A tryptophan at the start of a helix stood out in the site on this target, an Imm8 family immunity protein from Listeria seeligeri. Several side chains of a 67-residue minibinder gathered around its ring. All structures and binding changes described here were predicted by computation, and none was observed in an experiment.

Target sequence: MNNFYFHLEFNINEVSDERSSIFSVVVATPYSLNQRKINVKTSKTKFLVVNQFDWNEIKNKIERITEDCQCDYSNIEVLLDYFNWEYE

Starting binder: MRLRIQFISRETLRRYRVPEEELEALRGPSGSAVVRAERPDGSSQWVLIAYEFDENGRPQVVAMIPV

Predicted structure:
């Protein structure tokens, strides 16, 4: 099964702060993007490109992106390079 | 400073309902599985799900794709 294209939503917050922001990403295979004629680089939508539906792999990629952004409350803009934000 | 991510199980689940029997068979803290789900009209559909066990030990479906 190499034709995945689905919307994934998640909250991101600091551990000490219960307020959160809602982010999302479209998880898609290269095959699905090609069939839909989507150019990831020019799209307004942020994509997480994967070769197969493996939840642990998808989850780990999102977690790693978030950790690498070193985001705090004042730096939410860095996450916008990788994820769609609810207030866009 | 440590960020926490919490995945949301929303729009996809409203199209398909996973019977409790299928959810009770899931294992681990998280994973993927093919399960039989019900459409709003009562018909069955095989779906591929992503799931997470919550703090109460119950599985929550976070993504769903028809097979």
């Amino acid at each position: 099964m190499n034709n995945f294209y689905f919307h994934l939503e998640f909250n991101i917050n600091e551990v000490s702060d219960e307020r959160s922001s809602i982010f999302s990403v479209v998880v898609a295979t290269p095959y699905s993007l090609n069939q839909r004629k989507i150019n990831v680089k020019t799209s307004k939508t942020k994509f997480l490109v994967v070769n197969q539906f493996d939840w642990n792999e998808i989850k780990n990629k999102i977690e790693r992106i978030t950790e690498d952004c070193q985001c705090d409350y004042s730096n939410i803009e860095v996450l916008l390079d990788y994820f769609n934000w609810e207030y866009e | 400073m440590r960020l926490r991510i919490q995945f949301i199980s929303r729009e996809t689940l409203r199209r398909y309902r996973v019977p409790e029997e299928e959810l009770e068979a899931l294992r681990g803290p998280s994973g993927s599985a093919v399960v039989r789900a019900e459409r709003p009209d009562g018909s069955s559909q095989w779906v591929l799900i992503a799931y997470e066990f919550d703090e109460n030990g119950r599985p929550q479906v976070v993504a769903m794709i028809p097979v």

That tryptophan, the target's W55, was met by binder residues F7, A50, E52 and V62. The binder's first strand and flanking loops made backbone hydrogen bonds to the target's E9, N11, N13 and V15, while its third and fourth strands covered the target's F4, F6 and F53. Each step was compared with the working design, the best one up to that point.

The first step, S30A in the binder's second strand, was expected to give a weaker binder. Serine had made a hydrogen bond to the target's N56, whereas alanine, lacking a hydroxyl, only brushed N56 and K59. The binder's E52 also stopped resting against the target's W55. The missing bond probably mattered, and serine stayed.

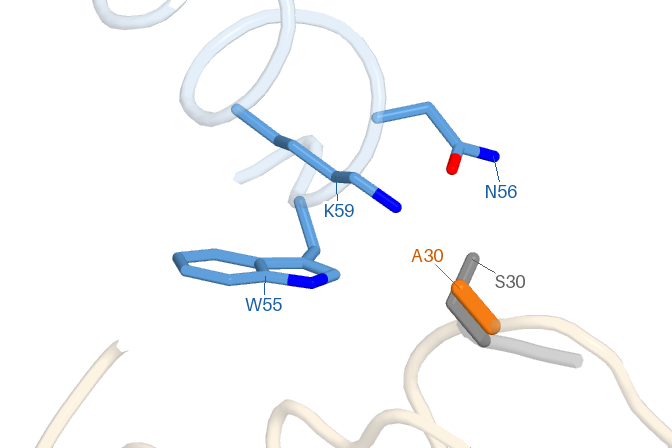
S30A beside target W55, N56 and K59, with the old side chain in gray, the new one in orange and target residues in blue. Each close-up shows one of several predicted models, with close polar atoms joined by dashes; only those that persist from model to model count as bonds in the text.

With I65V in the fourth strand, the design was expected to be a stronger binder. Isoleucine had touched the target's F4, F6 and F53, and valine touched its M1, F6 and F53. The shorter branched side chain may have fitted this hydrophobic patch more easily. The swap entered the working design.

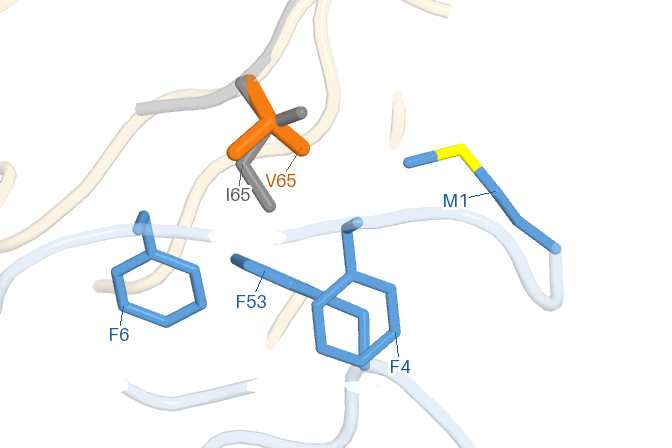
I65V among target M1, F4, F6 and F53.

Combining R2K, A50R and E52Q was expected to produce a much weaker binder. Previously, the binder's R2 had paired its backbone with target V15, and its A50 had lain against target F53 and W55. Its E52 had made a hydrogen bond to target W55 and a salt bridge with K59. The variant could not be placed reliably, so its contacts were unknown. Crowding by arginine or loss of the salt bridge could have contributed, and all three swaps were dropped.

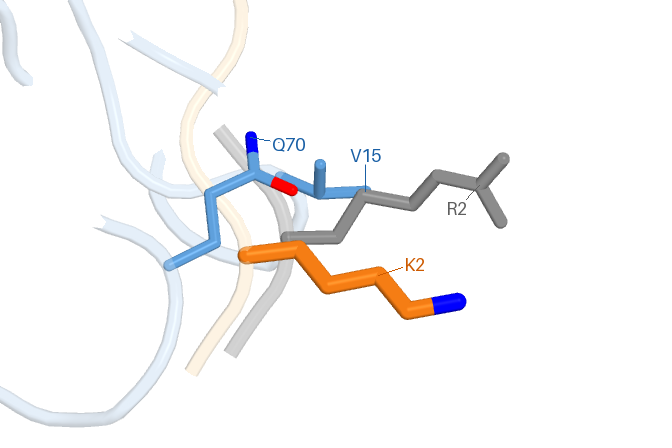
R2K near target V15 and Q70.

Next came L3S in the first strand, and a weaker binder was expected. Leucine had nestled among the target's I12, E14, T66 and Q70, while serine offered only a hydrogen bond to Q70. A small polar group apparently could not replace that broad nonpolar contact, so leucine remained.

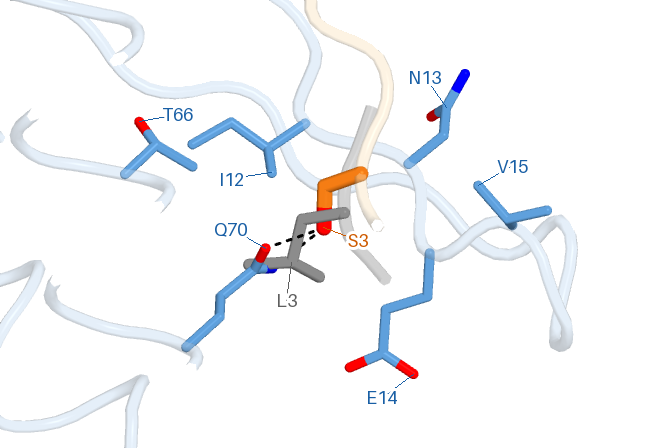
L3S with target I12, N13, E14, V15, T66 and Q70.

The variant carrying L3F, Q6T and A50G was expected to be a stronger binder. Phenylalanine kept leucine's partners, and threonine preserved the backbone bond to the target's N11. Glycine largely withdrew from target F53 and W55, while the binder's A63 reached W55. A larger hydrophobic surface at position 3 or more room around the tryptophan might have outweighed losses that included the salt bridge from binder R10 to target E9. No swap could be credited alone, and all three were carried forward.

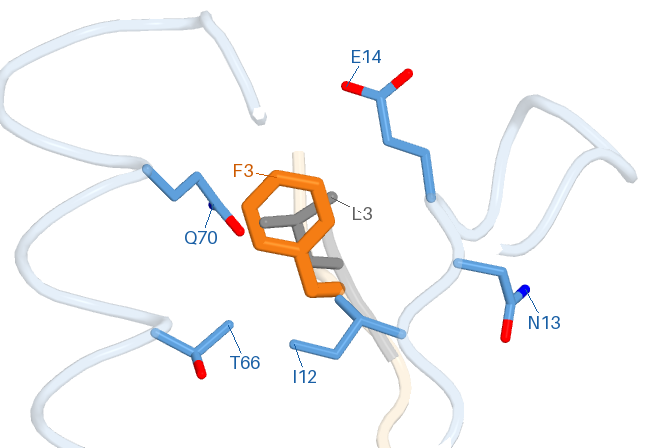
L3F with target I12, N13, E14, T66 and Q70.

F7R, in the first strand, was expected to make a weaker binder. The phenylalanine ring had sat in a pocket formed by the target's L8, F10, W55, K59 and I62. Arginine instead formed a salt bridge with target E9 and leaned on N11. The new charge pair seemed poor compensation for vacating a largely hydrophobic pocket, and the swap was discarded.

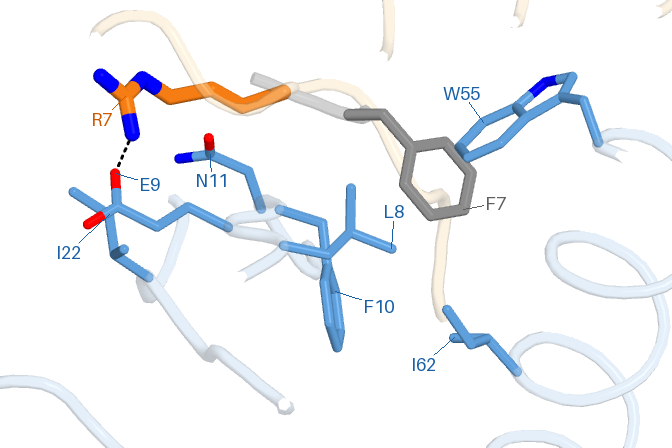
F7R with target L8, E9, F10, N11, I22, W55 and I62.

After I5F, I8F and V65M together, the design was expected to be a far weaker binder. Binder position 5 traded the target's F10 for I12, while position 8 kept its contacts. Methionine reached only target F4, where valine in the working design had touched M1, F4, F6 and F53. The binder's F3 also shifted from target T66 and Q70 toward C71, D72 and Y73. The added bulk may have disturbed a close fit, although the swaps' effects could not be separated. None was kept.

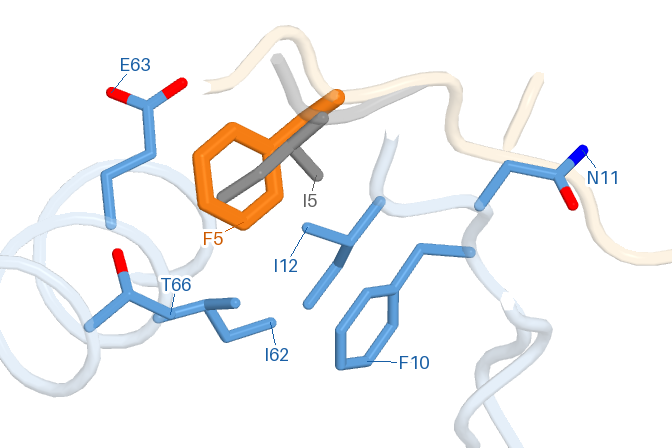
I5F with target F10, N11, I12, I62, E63 and T66.

A step joining F7I, Y51I and A63L was expected to yield a much weaker binder. The binder's F7 had filled its pocket, its Y51 had only grazed target W55, and its A63 had rested on target F6 and W55. No trustworthy arrangement of the new complex emerged. Losing the ring at position 7 and enlarging position 63 were both plausible causes, and the working design stood.

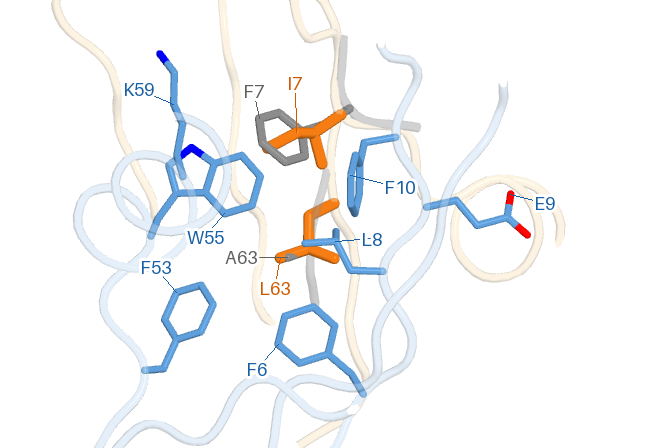
F7I and A63L with target F6, L8, E9, F10, F53, W55 and K59.

For M1H, R4K and F7N, the expectation was a far weaker binder. Histidine lost the contacts that the binder's first residue had made with target E14 and Q70, merely skimming E14 and S16. Lysine kept the backbone bond to target N13 and touched V15. Asparagine left the pocket for target N11, and the backbone bond between binder I8 and target E9 disappeared. This suggested a disturbed strand pairing without isolating its cause, and the set was rejected.

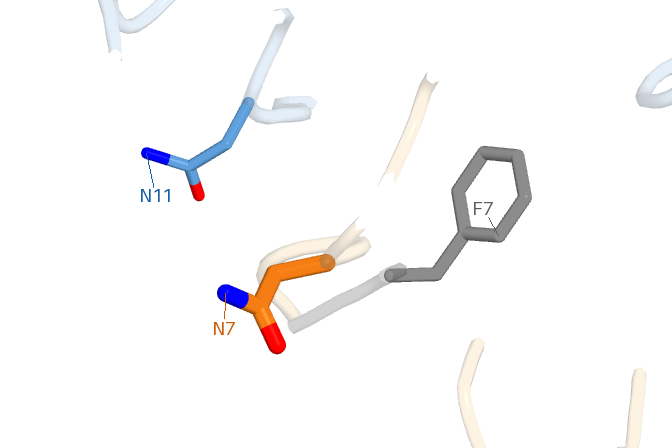
F7N near target N11, with the old binder laid onto the new pose.

I8L, in the loop after the first strand, was expected to give a stronger binder. Leucine retained the backbone bond to the target's E9 and the contacts with E9 and F10, and it also reached I22. The binder's R10 regained its salt bridge with target E9, while its F3 moved from target Q70 to C71 and D72. Leucine branches farther from the backbone than isoleucine, which may have suited this surface. It joined the working design.

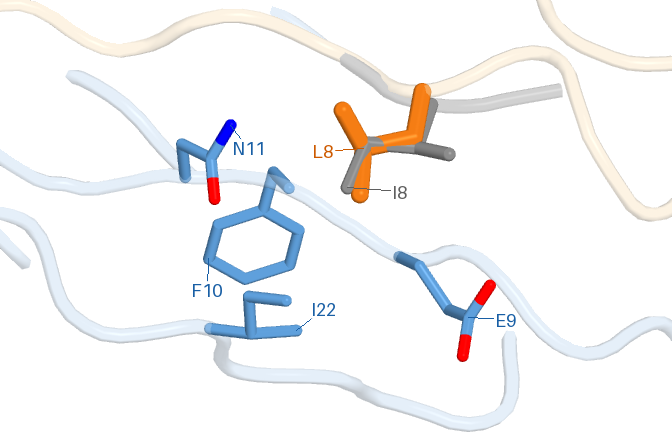
I8L beside target E9, F10, N11 and I22.

With E38I in the second strand, binding was expected to be about the same. Neither side chain made lasting contact with the target, which probably explained why exchanging a charge for a hydrophobic group mattered so little. Glutamate was retained.

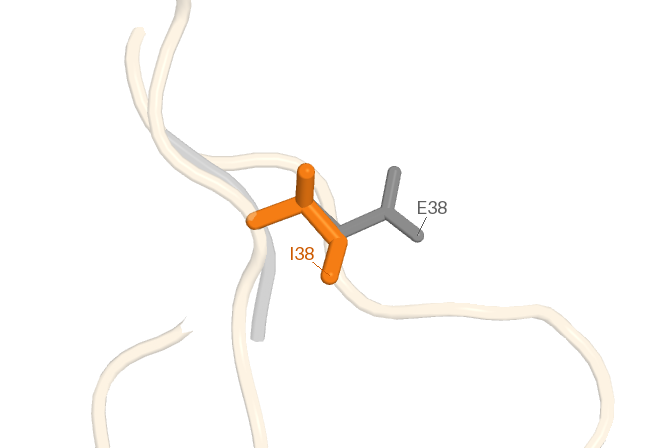
E38I, with no target residue close enough to be drawn.

The V65E variant was expected to be a weaker binder. Glutamate still touched the target's F4 and F53 and added a hydrogen bond to the backbone of Y5, but it lost valine's contact with F6. Drawing a charged group out of water and placing it among aromatic rings probably cost more than the bond returned. Valine stayed.

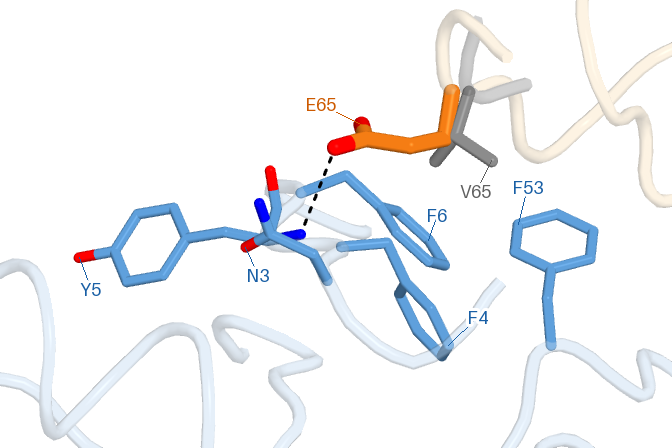
V65E with target N3, F4, Y5, F6 and F53.

F7M was expected to leave a much weaker binder. Methionine still met the target's L8, F10 and W55, but no longer its K59 or I62. Hydrophobic character alone thus appeared insufficient: as the arginine swap had also suggested, the pocket seemed to favor a broad, rigid ring spanning strand and helix. Phenylalanine was kept.

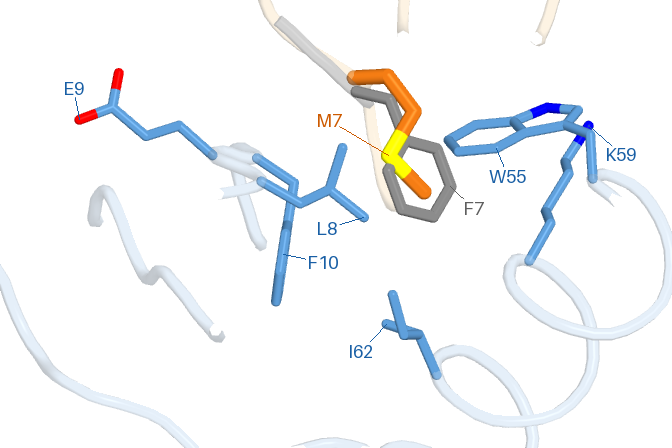
F7M among target L8, E9, F10, W55, K59 and I62.

T6E, in the first strand, was expected to result in a weaker binder. Both residues made the same backbone bond to the target's N11, so the contacts did not explain the difference. Threonine's greater preference for strands was one possibility, and it remained in the working design.

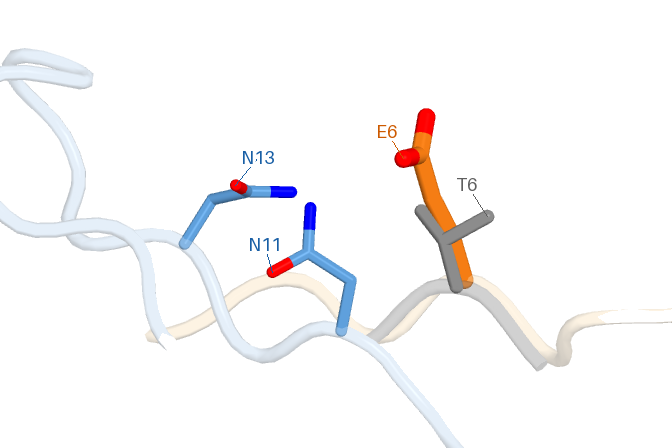
T6E beside target N11 and N13.

Together, T12I, S32Q and M64L were expected to make a stronger binder. Serine at binder position 32 had hydrogen-bonded to the backbone of target W55. The longer glutamine kept that bond, added one to the backbone of F53 and lay against that residue. The binder's I12 had no persistent target contact, and its L64 only brushed target F6. Glutamine offered the most visible explanation, but it was not tested alone. All three swaps were adopted.

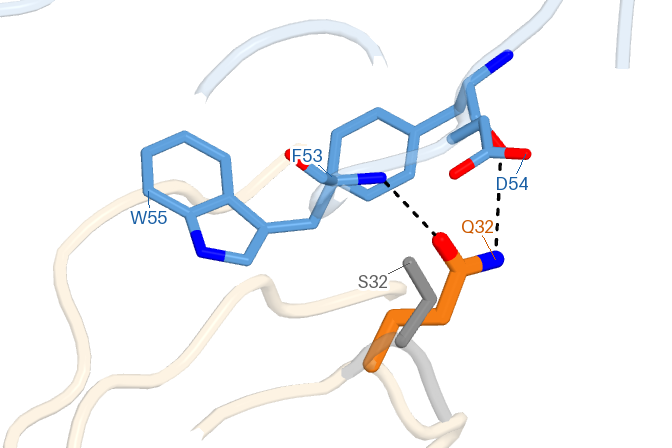
S32Q beside target F53, D54 and W55.

With R4V, Q32W and E52Q, a far weaker binder was expected. The binder's R4 had paired with the backbone of target N13 and touched V15. Its Q32 had bonded to the backbone of target F53 and W55, and its E52 had engaged target W55 and K59. The variant had no dependable placement. Tryptophan could hardly have reproduced glutamine's bonds, and E52Q removed a charge, but the blame could not be assigned. The swaps were set aside.

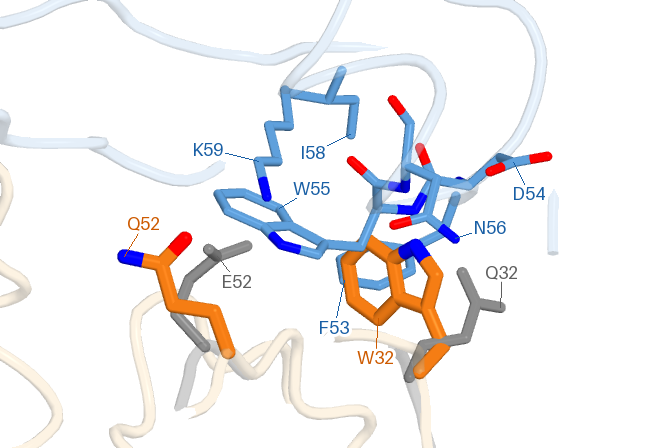
Q32W and E52Q with target F53, D54, W55, N56, I58 and K59, the variant laid onto the earlier design's pose.

V67L, at the binder's C-terminus, was expected to give a binder of similar strength. Both side chains touched the target's M1, although the binder's L48 lost its contact with that residue. Extra size seemed to offer little here, and valine remained.

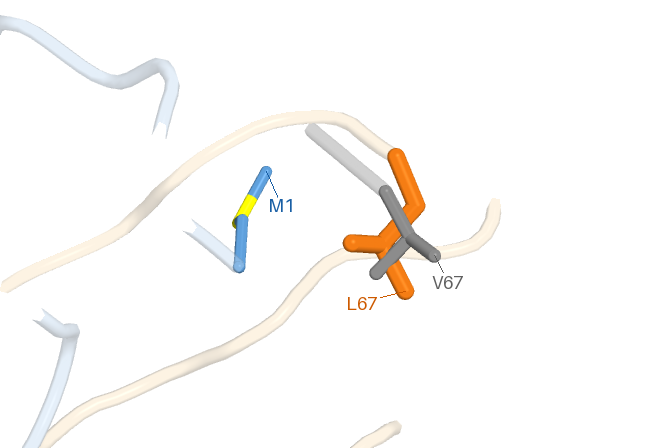
V67L next to target M1.

The best design overall carried L3F, Q6T, I8L, T12I, S32Q, A50G, M64L and I65V. It was expected to be a much stronger binder than the starting design, and its interface was predicted with confidence.

Final binder: MRFRITFLSREILRRYRVPEEELEALRGPSGQAVVRAERPDGSSQWVLIGYEFDENGRPQVVALVPV

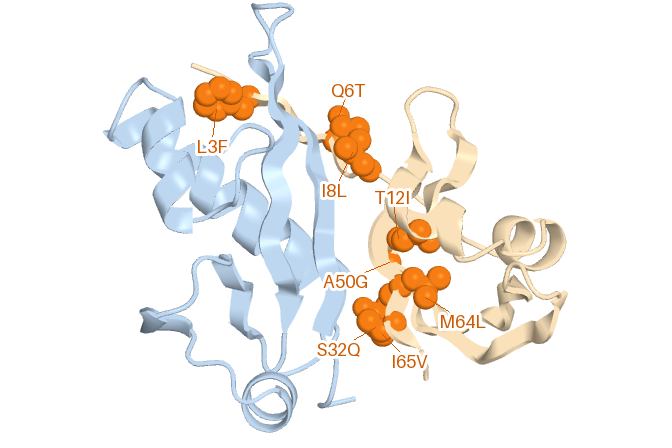
The whole final complex, with the target in pale blue, the binder in pale orange and side chains that differ from the start as orange spheres.

The predictions favored a binder that paired its backbone with the target from E9 to V15 and set hydrophobic side chains between that strand and the neighboring helix. The clearest preference was for phenylalanine at binder position 7, in the pocket beside target W55. Supporting it were a large nonpolar residue at binder position 3, isoleucine at 5, and leucine at 8 reaching target I22. Compact valine at binder position 65 suited the target's F4, F6 and F53.

Around the tryptophan, the favored binder kept serine at 30 for target N56. It also had glutamine at 32 for the target backbone, glutamate at 52 for target W55 and K59, and small residues at 50 and 63, although these positions, like position 5, were changed only in combinations. The predictions argued against replacing the ring at binder position 7, shrinking position 3 to serine, or placing glutamate at 6 or 65. Where a single swap traded hydrophobic contact for a hydrogen bond or salt bridge, the expected result was a weaker binder.